Interviewer: A tyrosine on one strand of the target, nacre protein from Pinctada fucata, meets two loops of this nanobody and pairs its backbone with one of them.

The target sequence is: MTLWILSIVALLSCTYSYGEQNCAQFGMCSGEERFGDTGCYNPGDIMKYPEACLTLRCQKIGNRYKAVFEKIECYYKGRCFRNNETWLQNRGDQCFLWTCTVTNKKYRFRPEPTSCQGK

The starting nanobody is: QVQLVESGGGLVQAGGSLRLSCAASGRTLDVPVVGWFRQAPGKEREIVGAISIYSTITYYADSVRGRVTISRDYAQNTVYLQMNSLKPEDTAVYYCAAAREYNFELFTKPEGYDYWGQGTQVTVSS

A model of the two together, with the target as the first chain:
């Protein structure tokens, strides 16, 4: 009882801060601070970041609590594109083919000049 | 190939401000991410912040959070680093970098980037 109370007070007195080791102390994963997520998540929880087309899952791996990649898609101006999805962009006198390529915790999504006939 | 050119560096008094610019030479900067890095004498090159070009989501290193802002000029194909409340420890060569792929694990590291500018010196006097 006393040790528990002292531990809680110590956490509050030490300028409690999200996004540090705090979540791991409670057996939880940290959210992605770059998306404004300072929360903690239980193993099995899904963490969605639609502004990056990113989905993570909190897992317990051995004695660690880790957010692992569940889904990565390419983001472009409010829309998510799946791996190998293409989009033909018409800029008037020139067209560009965008191909979403997702590999190994990264994505590539860039225009390449192409015919305006949908290829 | 994308060639990046930084500008806006110089000498400034502590507490002052500078805005650095990163422009792509000769073509549109159609990449998913641009990062700003800095290297002080005798130190490793370190992330200052990054911007996700297609979403405008930004990341800032803890050492500069609250004092810098990364923004993009949509029409001019330019990325800016606004630095305020400058300190002598901000003295460094500042680099912009771009990557053909957004690596969610390496975007804070130099090895996550493909194209680099030549750098611009920022010197903050006390």
């Amino acid at each position: 009882m006393t040790l528990w109370i002292l531990s809680i007070v110590a956490l509050l007195s030490c300028t409690y801060s999200y996004g540090e080791q705090n979540c791991a102390q409670f057996g939880m994963c940290s959210g992605e601070e770059r998306f404004g997520d300072t929360g903690c998540y239980n193993p099995g929880d899904i963490m969605k970041y639609p502004e990056a087309c990113l989905t993570l899952r909190c897992q317990k791996i051995g004695n660690r609590y880790k957010a692992v990649f569940e889904k990565i898609e390419c983001y472009y101006k409010g829309r998510c594109f799946r791996n190998n999805e293409t989009w033909l962009q018409n800029r008037g006198d020139q067209c560009f083919l965008w191909t979403c390529t997702v590999t190994n915790k990264k994505y590539r999504f860039r225009p390449e000049p192409t015919s305006c006939q949908g290829k | 190939q994308v060639q990046l050119v930084e500008s806006g560096g110089g000498l400034v008094q502590a507490g002052g401000s500078l805005r650095l610019s990163c422009a792509a030479s000769g073509r549109t900067l159609d990449v998913p991410v641009v990062g700003w890095f800095r290297q002080a004498p005798g130190k490793e090159r370190e992330i200052v912040g990054a911007i996700s070009i297609y979403s405008t989501i930004t990341y800032y290193a803890d050492s500069v959070r609250g004092r810098v802002t990364i923004s993009r000029d949509y029409a001019q194909n330019t990325v800016y680093l606004q630095m305020n409340s400058l300190k002598p420890e901000d003295t460094a060569v500042y680099y912009c970098a771009a990557a053909r792929e957004y690596n969610f694990e390496l975007f804070t590291k130099p090895e996550g980037y493909d194209y680099w500018g030549q750098g611009t010196q920022v010197t903050v006097s006390s």

Where is that tyrosine?

Designer: It is target Tyr107, touched by the binder's CDR1 and CDR3 loops. Numbering is sequential along each chain, not an antibody scheme. Every structure and effect here comes from computational prediction, not measurement.

Interviewer: Does changing binder aspartate 30 to glutamate weaken or strengthen the association?

Designer: It strengthens it in the prediction, making this mutant the current lead. Either CDR1 residue forms a salt bridge with target Arg91, makes a backbone hydrogen bond to target Arg110 and rests against target Pro111. Glutamate's extra reach may ease the geometry, but the contacts don't explain the gain.

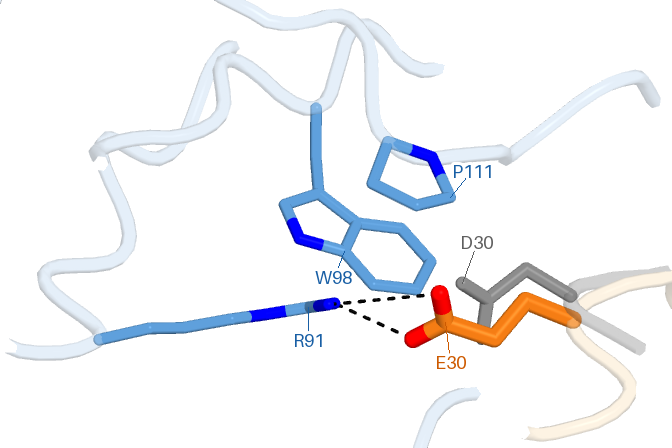
Binder aspartate 30 to glutamate, with the old side chain gray, the new one orange, and target Arg91, Trp98 and Pro111 blue. The close-ups each come from a single predicted structure, whose polar contacts are dashed; the text follows the consensus of the predictions, so the two can differ.

Interviewer: With threonine 56 to proline and phenylalanine 104 to valine, would binding be weaker or stronger?

Designer: Far weaker, the model predicts, so the current lead stays. In CDR3, Phe104 lies against target Leu54, Phe69, Ile72 and Tyr107; valine keeps the backbone pairing with target Lys105 but no longer reaches the isoleucine or tyrosine. In CDR2, Pro56 gains target Tyr75. Lost hydrophobic contact may matter, though either mutation could be responsible.

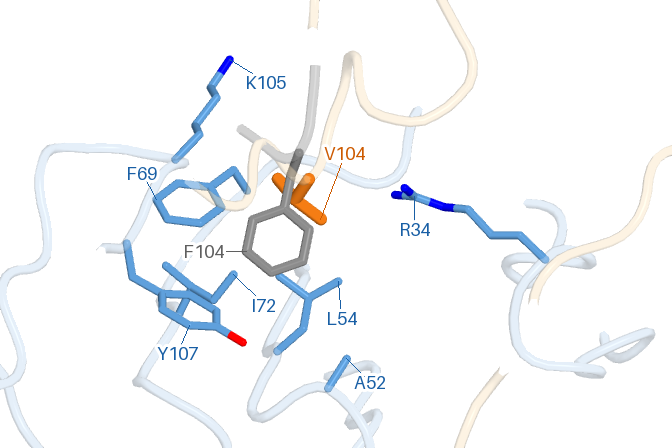
Binder phenylalanine 104 to valine, beside target Leu54, Phe69, Ile72 and Tyr107.

Interviewer: Is the interaction likely to be reinforced by isoleucine 57 to leucine and arginine 100 to leucine?

Designer: Yes, it is predicted to be, and both carry forward. Binder position 57 keeps target Phe35 and Glu51. In CDR3, Arg100 puts a positive charge near target Arg110, whereas leucine nestles against that residue and target Arg108. Relief of repulsion is plausible, although the mutations aren't separated.

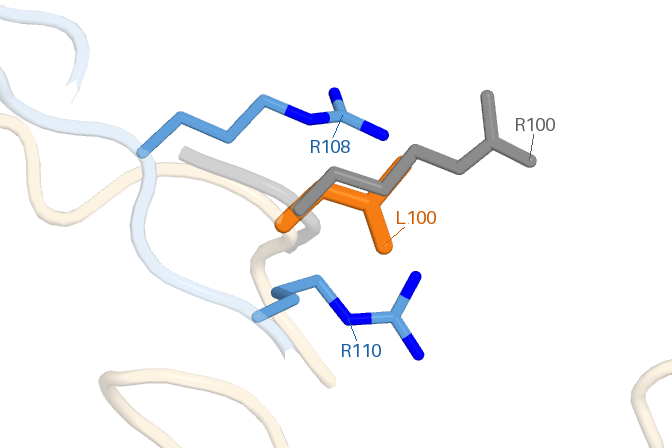
Binder arginine 100 to leucine, beside target Arg108 and Arg110.

Interviewer: What is your verdict on threonine 28 to arginine, glutamate 30 to lysine, serine 55 to arginine and phenylalanine 107 to leucine: help, hindrance or neither?

Designer: A large predicted hindrance, and none is kept. The model cannot place this mutant reliably, so its contacts are unknown. In the current lead, binder Glu30, Ser55 and Phe107 meet target Arg91, Tyr75 and Arg34, respectively. Adding positive charges against so basic a site may cause repulsion.

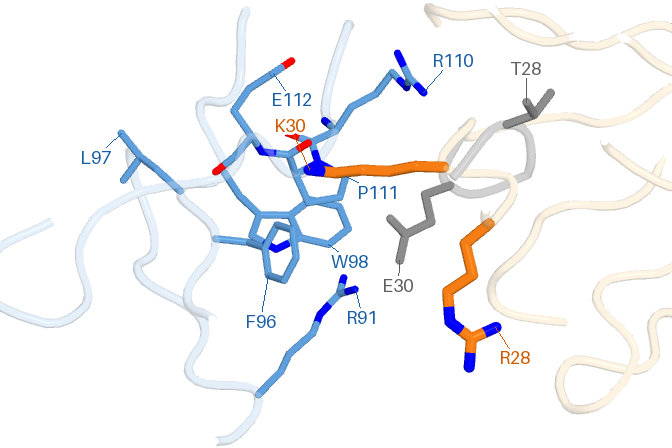
Binder glutamate 30 to lysine and threonine 28 to arginine, laid onto the earlier design's pose near target Arg91, Phe96 and Arg110.

Interviewer: Classify serine 52 to valine as affinity-enhancing, affinity-reducing or neutral.

Designer: Affinity-reducing, as computed, so the current lead stands. This CDR2 serine has no lasting contact, and valine only grazes target Tyr107. Some packing appears elsewhere, but binder Arg27 loses target Phe96 and Pro113, and binder Glu30 loses its backbone hydrogen bond. The cost may be indirect.

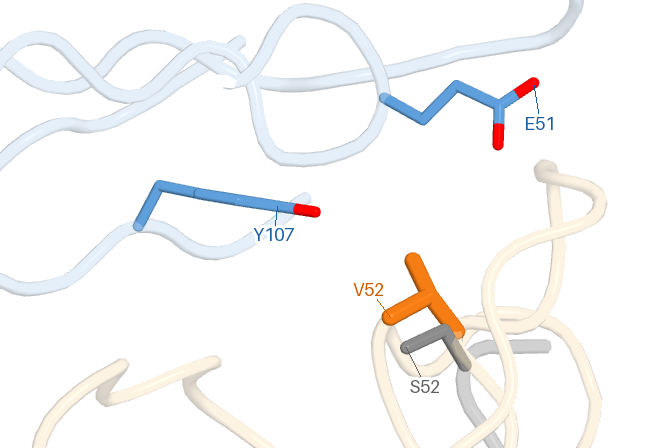
Binder serine 52 to valine, near target Glu51 and Tyr107.

Interviewer: Does combining serine 52 to valine, tyrosine 102 to phenylalanine, phenylalanine 104 to valine and phenylalanine 107 to tryptophan weaken or strengthen the association?

Designer: It strengthens the modelled association, and this becomes the current lead. Lacking the hydroxyl, binder Phe102 adds target Phe35, Ala52 and Ile72 to its contact with target Tyr107. Binder Val104 gives up several contacts, including target Phe35 and Ile72, while binder Trp107 keeps target Arg34 and adds Phe35. Binder Val52 remains marginal. Both valines appear in earlier setbacks, so context seems important: perhaps one ring takes over the hydrophobic surface another vacates.

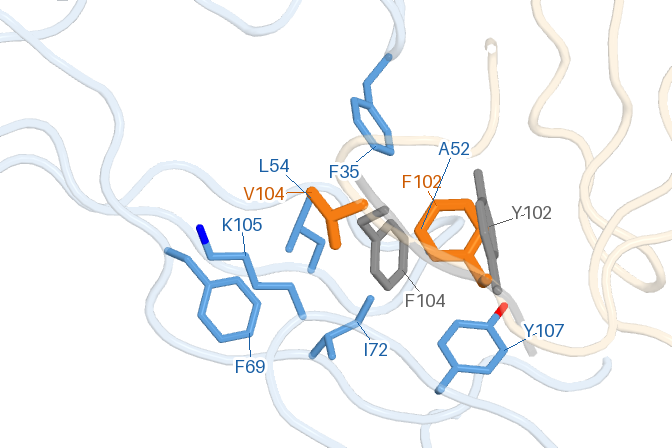
Binder phenylalanine 104 to valine and tyrosine 102 to phenylalanine, among target Phe35, Ala52, Leu54, Ile72 and Tyr107.

Interviewer: Would glutamate 30 to valine with tyrosine 54 to lysine bind more weakly or more strongly?

Designer: More weakly, by prediction, so neither stays. Binder Val30 cannot form the salt bridge to target Arg91. In CDR2, Lys54 still touches target Tyr76 and Lys77 but loses the ring's contacts with target Trp98 and Phe109. Either loss could contribute, as could the more positive charge.

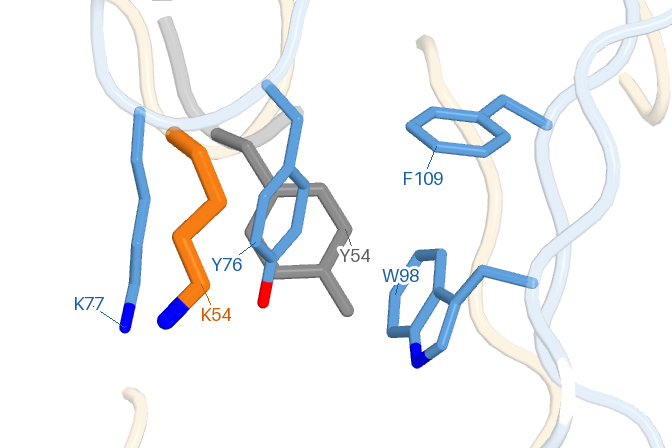
Binder tyrosine 54 to lysine, beside target Tyr76, Lys77, Trp98 and Phe109.

Interviewer: Is phenylalanine 102 to valine likely to reinforce the interaction?

Designer: No, it is predicted to undermine it severely, and phenylalanine stays. Valine preserves the backbone pairing and packing with target Tyr107 but loses target Phe35, Ala52 and Ile72. Since this mutation comes alone, it is good evidence that the ring matters, probably by spanning that hydrophobic patch.

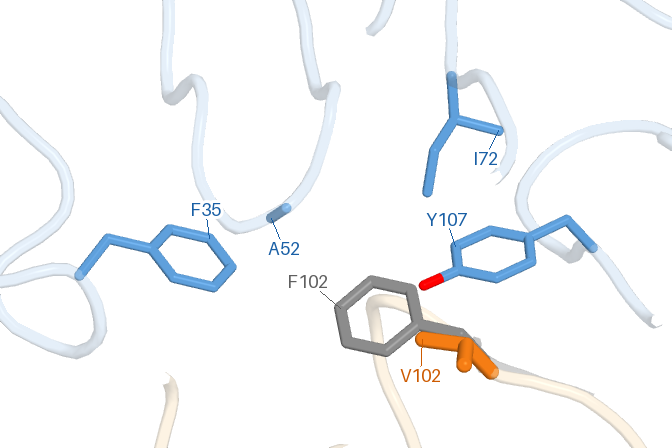
Binder phenylalanine 102 to valine, among target Phe35, Ala52, Ile72 and Tyr107.

Interviewer: Help, hindrance or neither: tyrosine 54 to proline, serine 55 to aspartate, glutamate 101 to aspartate and asparagine 103 to aspartate?

Designer: A hindrance in the model, so all are dropped. Binder Pro54 loses target Trp98 and Phe109, along with the backbone hydrogen bond to target Lys77. Binder Asp55 hydrogen-bonds to target Tyr75 instead of the backbone of target Glu51. In CDR3, Asp101 shifts its salt bridge from target Lys106 to Arg108, and binder Asp103 takes up that lysine. The extra charge pairing apparently doesn't offset the other changes.

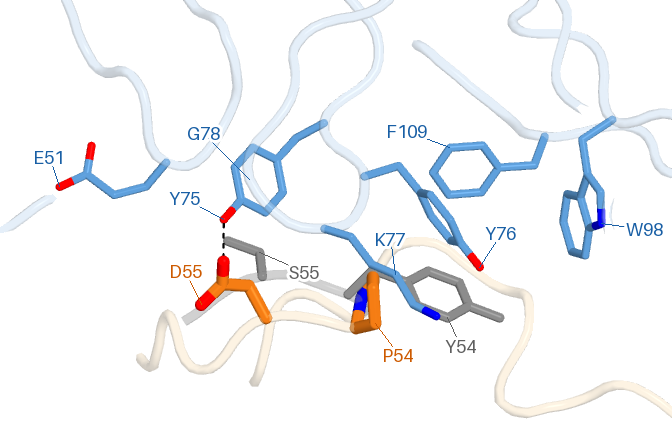
Binder tyrosine 54 to proline and serine 55 to aspartate, near target Glu51, Tyr75, Lys77, Trp98 and Phe109.

Interviewer: How do you classify valine 31 to isoleucine, proline 32 to leucine and tyrosine 54 to methionine?

Designer: Neutral for predicted affinity, leaving the current lead in place. Binder Ile31 makes no stable contact, and binder Leu32 touches target Tyr107 and Phe109 as proline does. Binder Met54 loses target Trp98, Phe109 and the backbone bond, and binder Glu30 loses its salt bridge. Meanwhile binder Leu29 settles onto target Phe96 and Trp98, which may compensate.

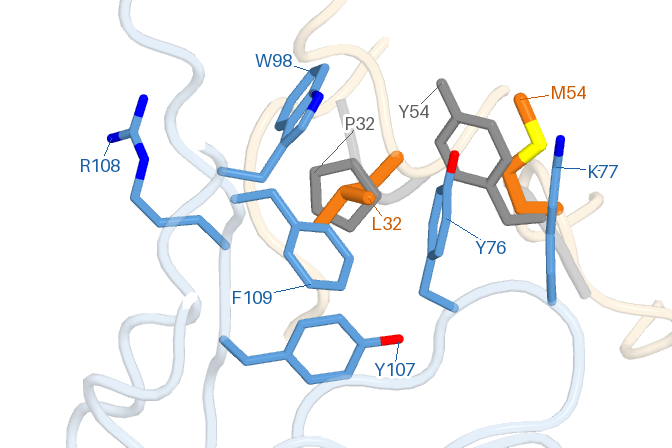
Binder tyrosine 54 to methionine and proline 32 to leucine, near target Tyr76, Trp98, Tyr107 and Phe109.

Interviewer: Do threonine 58 to asparagine, leucine 100 to valine, valine 104 to glutamate and leucine 106 to phenylalanine weaken or strengthen the association?

Designer: They weaken it greatly in the prediction and are discarded. Binder positions 58, 100 and 106 hardly engage the target before or after. Binder Glu104 keeps valine's backbone bonds and gains a salt bridge to target Arg34, but brings its charge beside target Leu54 and Glu32. Those hydrophobic and acidic neighbours make it my suspect, though it isn't isolated.

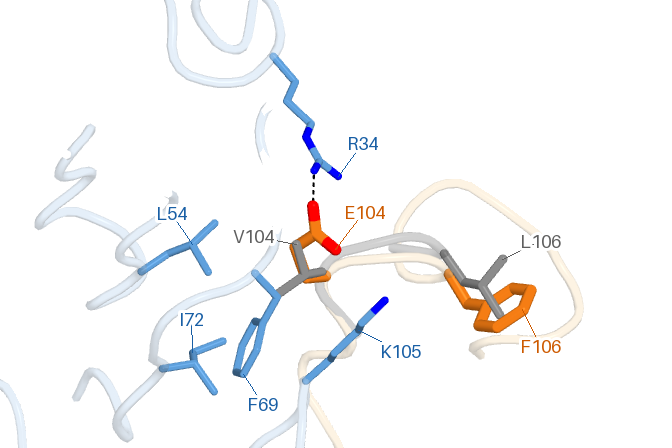
Binder valine 104 to glutamate and leucine 106 to phenylalanine, with target Arg34, Leu54 and Lys105.

Interviewer: Would serine 55 to asparagine, leucine 100 to isoleucine and leucine 106 to phenylalanine make binding weaker or stronger?

Designer: Weaker is the expectation, so the current lead holds. Binder Asn55 keeps serine's contacts with target Glu51 and Tyr75, binder Ile100 stays peripheral, and binder Phe106 loses a faint touch on target Arg34. Binder Phe102 also slips off target Ala52, but the contacts offer no clear explanation.

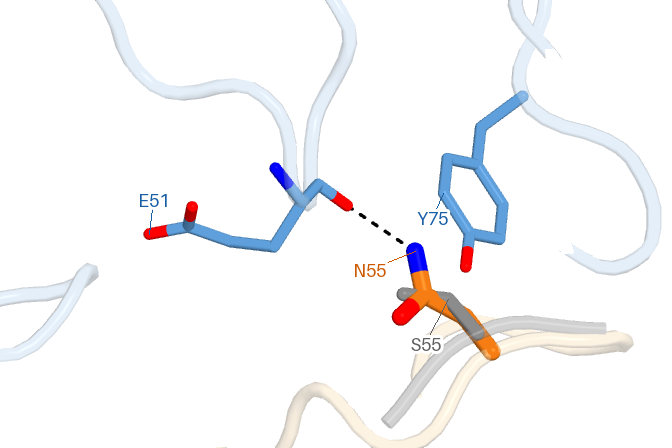
Binder serine 55 to asparagine, beside target Glu51 and Tyr75.

Interviewer: Is the interaction likely to be reinforced by tyrosine 54 to aspartate?

Designer: No, it is predicted to stay about the same, and tyrosine is retained. Aspartate loses target Tyr76, Trp98 and Phe109, still touches target Lys77, and makes its backbone hydrogen bond to target Tyr75 instead. The ring looks well packed yet seems replaceable, so its loss alone may not explain the earlier setbacks.

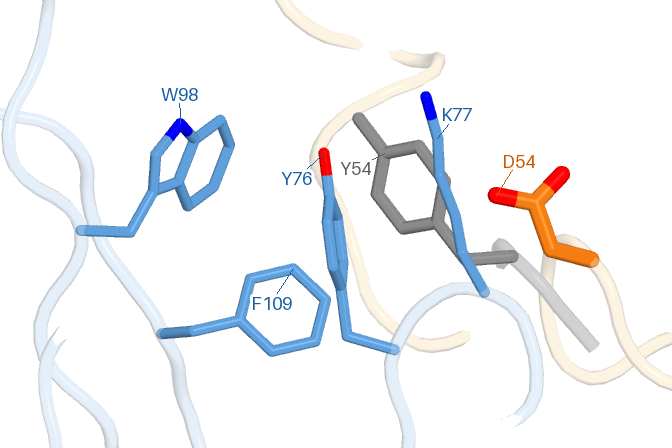
Binder tyrosine 54 to aspartate, near target Tyr76, Lys77, Trp98 and Phe109.

Interviewer: What is your verdict on threonine 56 to proline alone?

Designer: Neither help nor hindrance, as modelled, so it isn't adopted. Threonine brushes target Glu51, while proline sits against both that residue and target Tyr75. Elsewhere, binder Pro32 loses target Tyr107 and binder Thr108 loses target Arg34, possibly cancelling the gain.

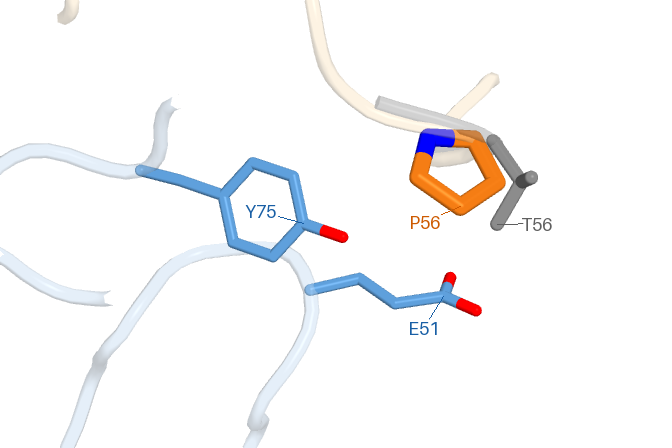
Binder threonine 56 to proline, beside target Glu51 and Tyr75.

Interviewer: Classify proline 32 to valine, threonine 56 to proline and glutamate 105 to aspartate.

Designer: Affinity-enhancing in the prediction, and all are kept. Binder Val32 holds target Tyr107 and Phe109, binder Pro56 again meets target Glu51 and Tyr75, and binder Asp105 retains the salt bridge to target Lys105 with less packing. Binder Leu29 gains target Phe96, Trp98 and Pro111 as binder Glu30 loses its salt bridge. Since Pro56 alone is neutral, the gain seems to need at least one companion mutation, perhaps through CDR1 resettling.

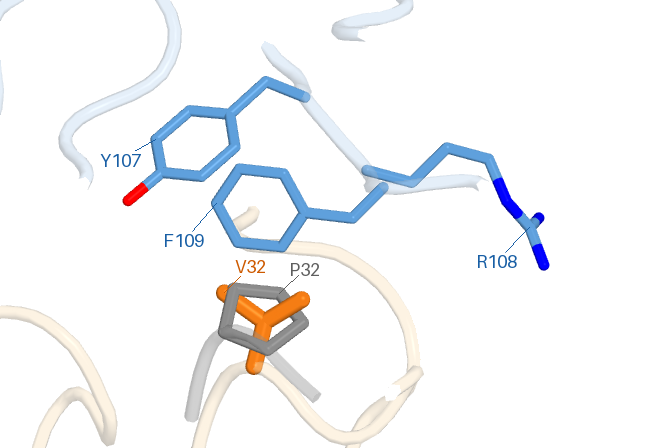
Binder proline 32 to valine, beside target Tyr107, Arg108 and Phe109.

Interviewer: Which design is best overall?

Designer: That last mutant, whose predicted interface is confident and far better than the start's. Its sequence is: QVQLVESGGGLVQAGGSLRLSCAASGRTLEVVVVGWFRQAPGKEREIVGAIVIYSPLTYYADSVRGRVTISRDYAQNTVYLQMNSLKPEDTAVYYCAAALEFNVDLWTKPEGYDYWGQGTQVTVSS

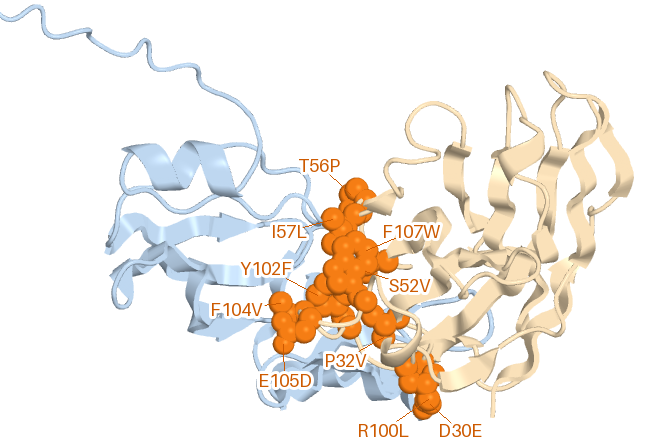
The whole final complex, with the target pale blue, the binder pale orange and side chains that differ from the start as orange spheres.

Interviewer: What does this target want from a binder?

Designer: The predictions favor a CDR3 whose backbone at 102 and 104 pairs with target Tyr107 and Lys105. The clearest side-chain preference is phenylalanine at 102, covering target Phe35, Ala52 and Ile72, here accompanied by valine at 104 and tryptophan at 107. Acids at binder 101 and 105 complement target Lys106, Arg108 and Lys105.

In the favored design, hydrophobic binder residues 29 and 32 cover the target's aromatic strands, while binder Ser55, Pro56 and Leu57 fit around target Glu51, Tyr75 and Phe35. Binder position 54 is more tolerant than its contacts suggest.

The predictions argue against shrinking binder 102 to valine and, less certainly because those mutations come in groups, against an acid at 104 or extra positive charge facing this basic site.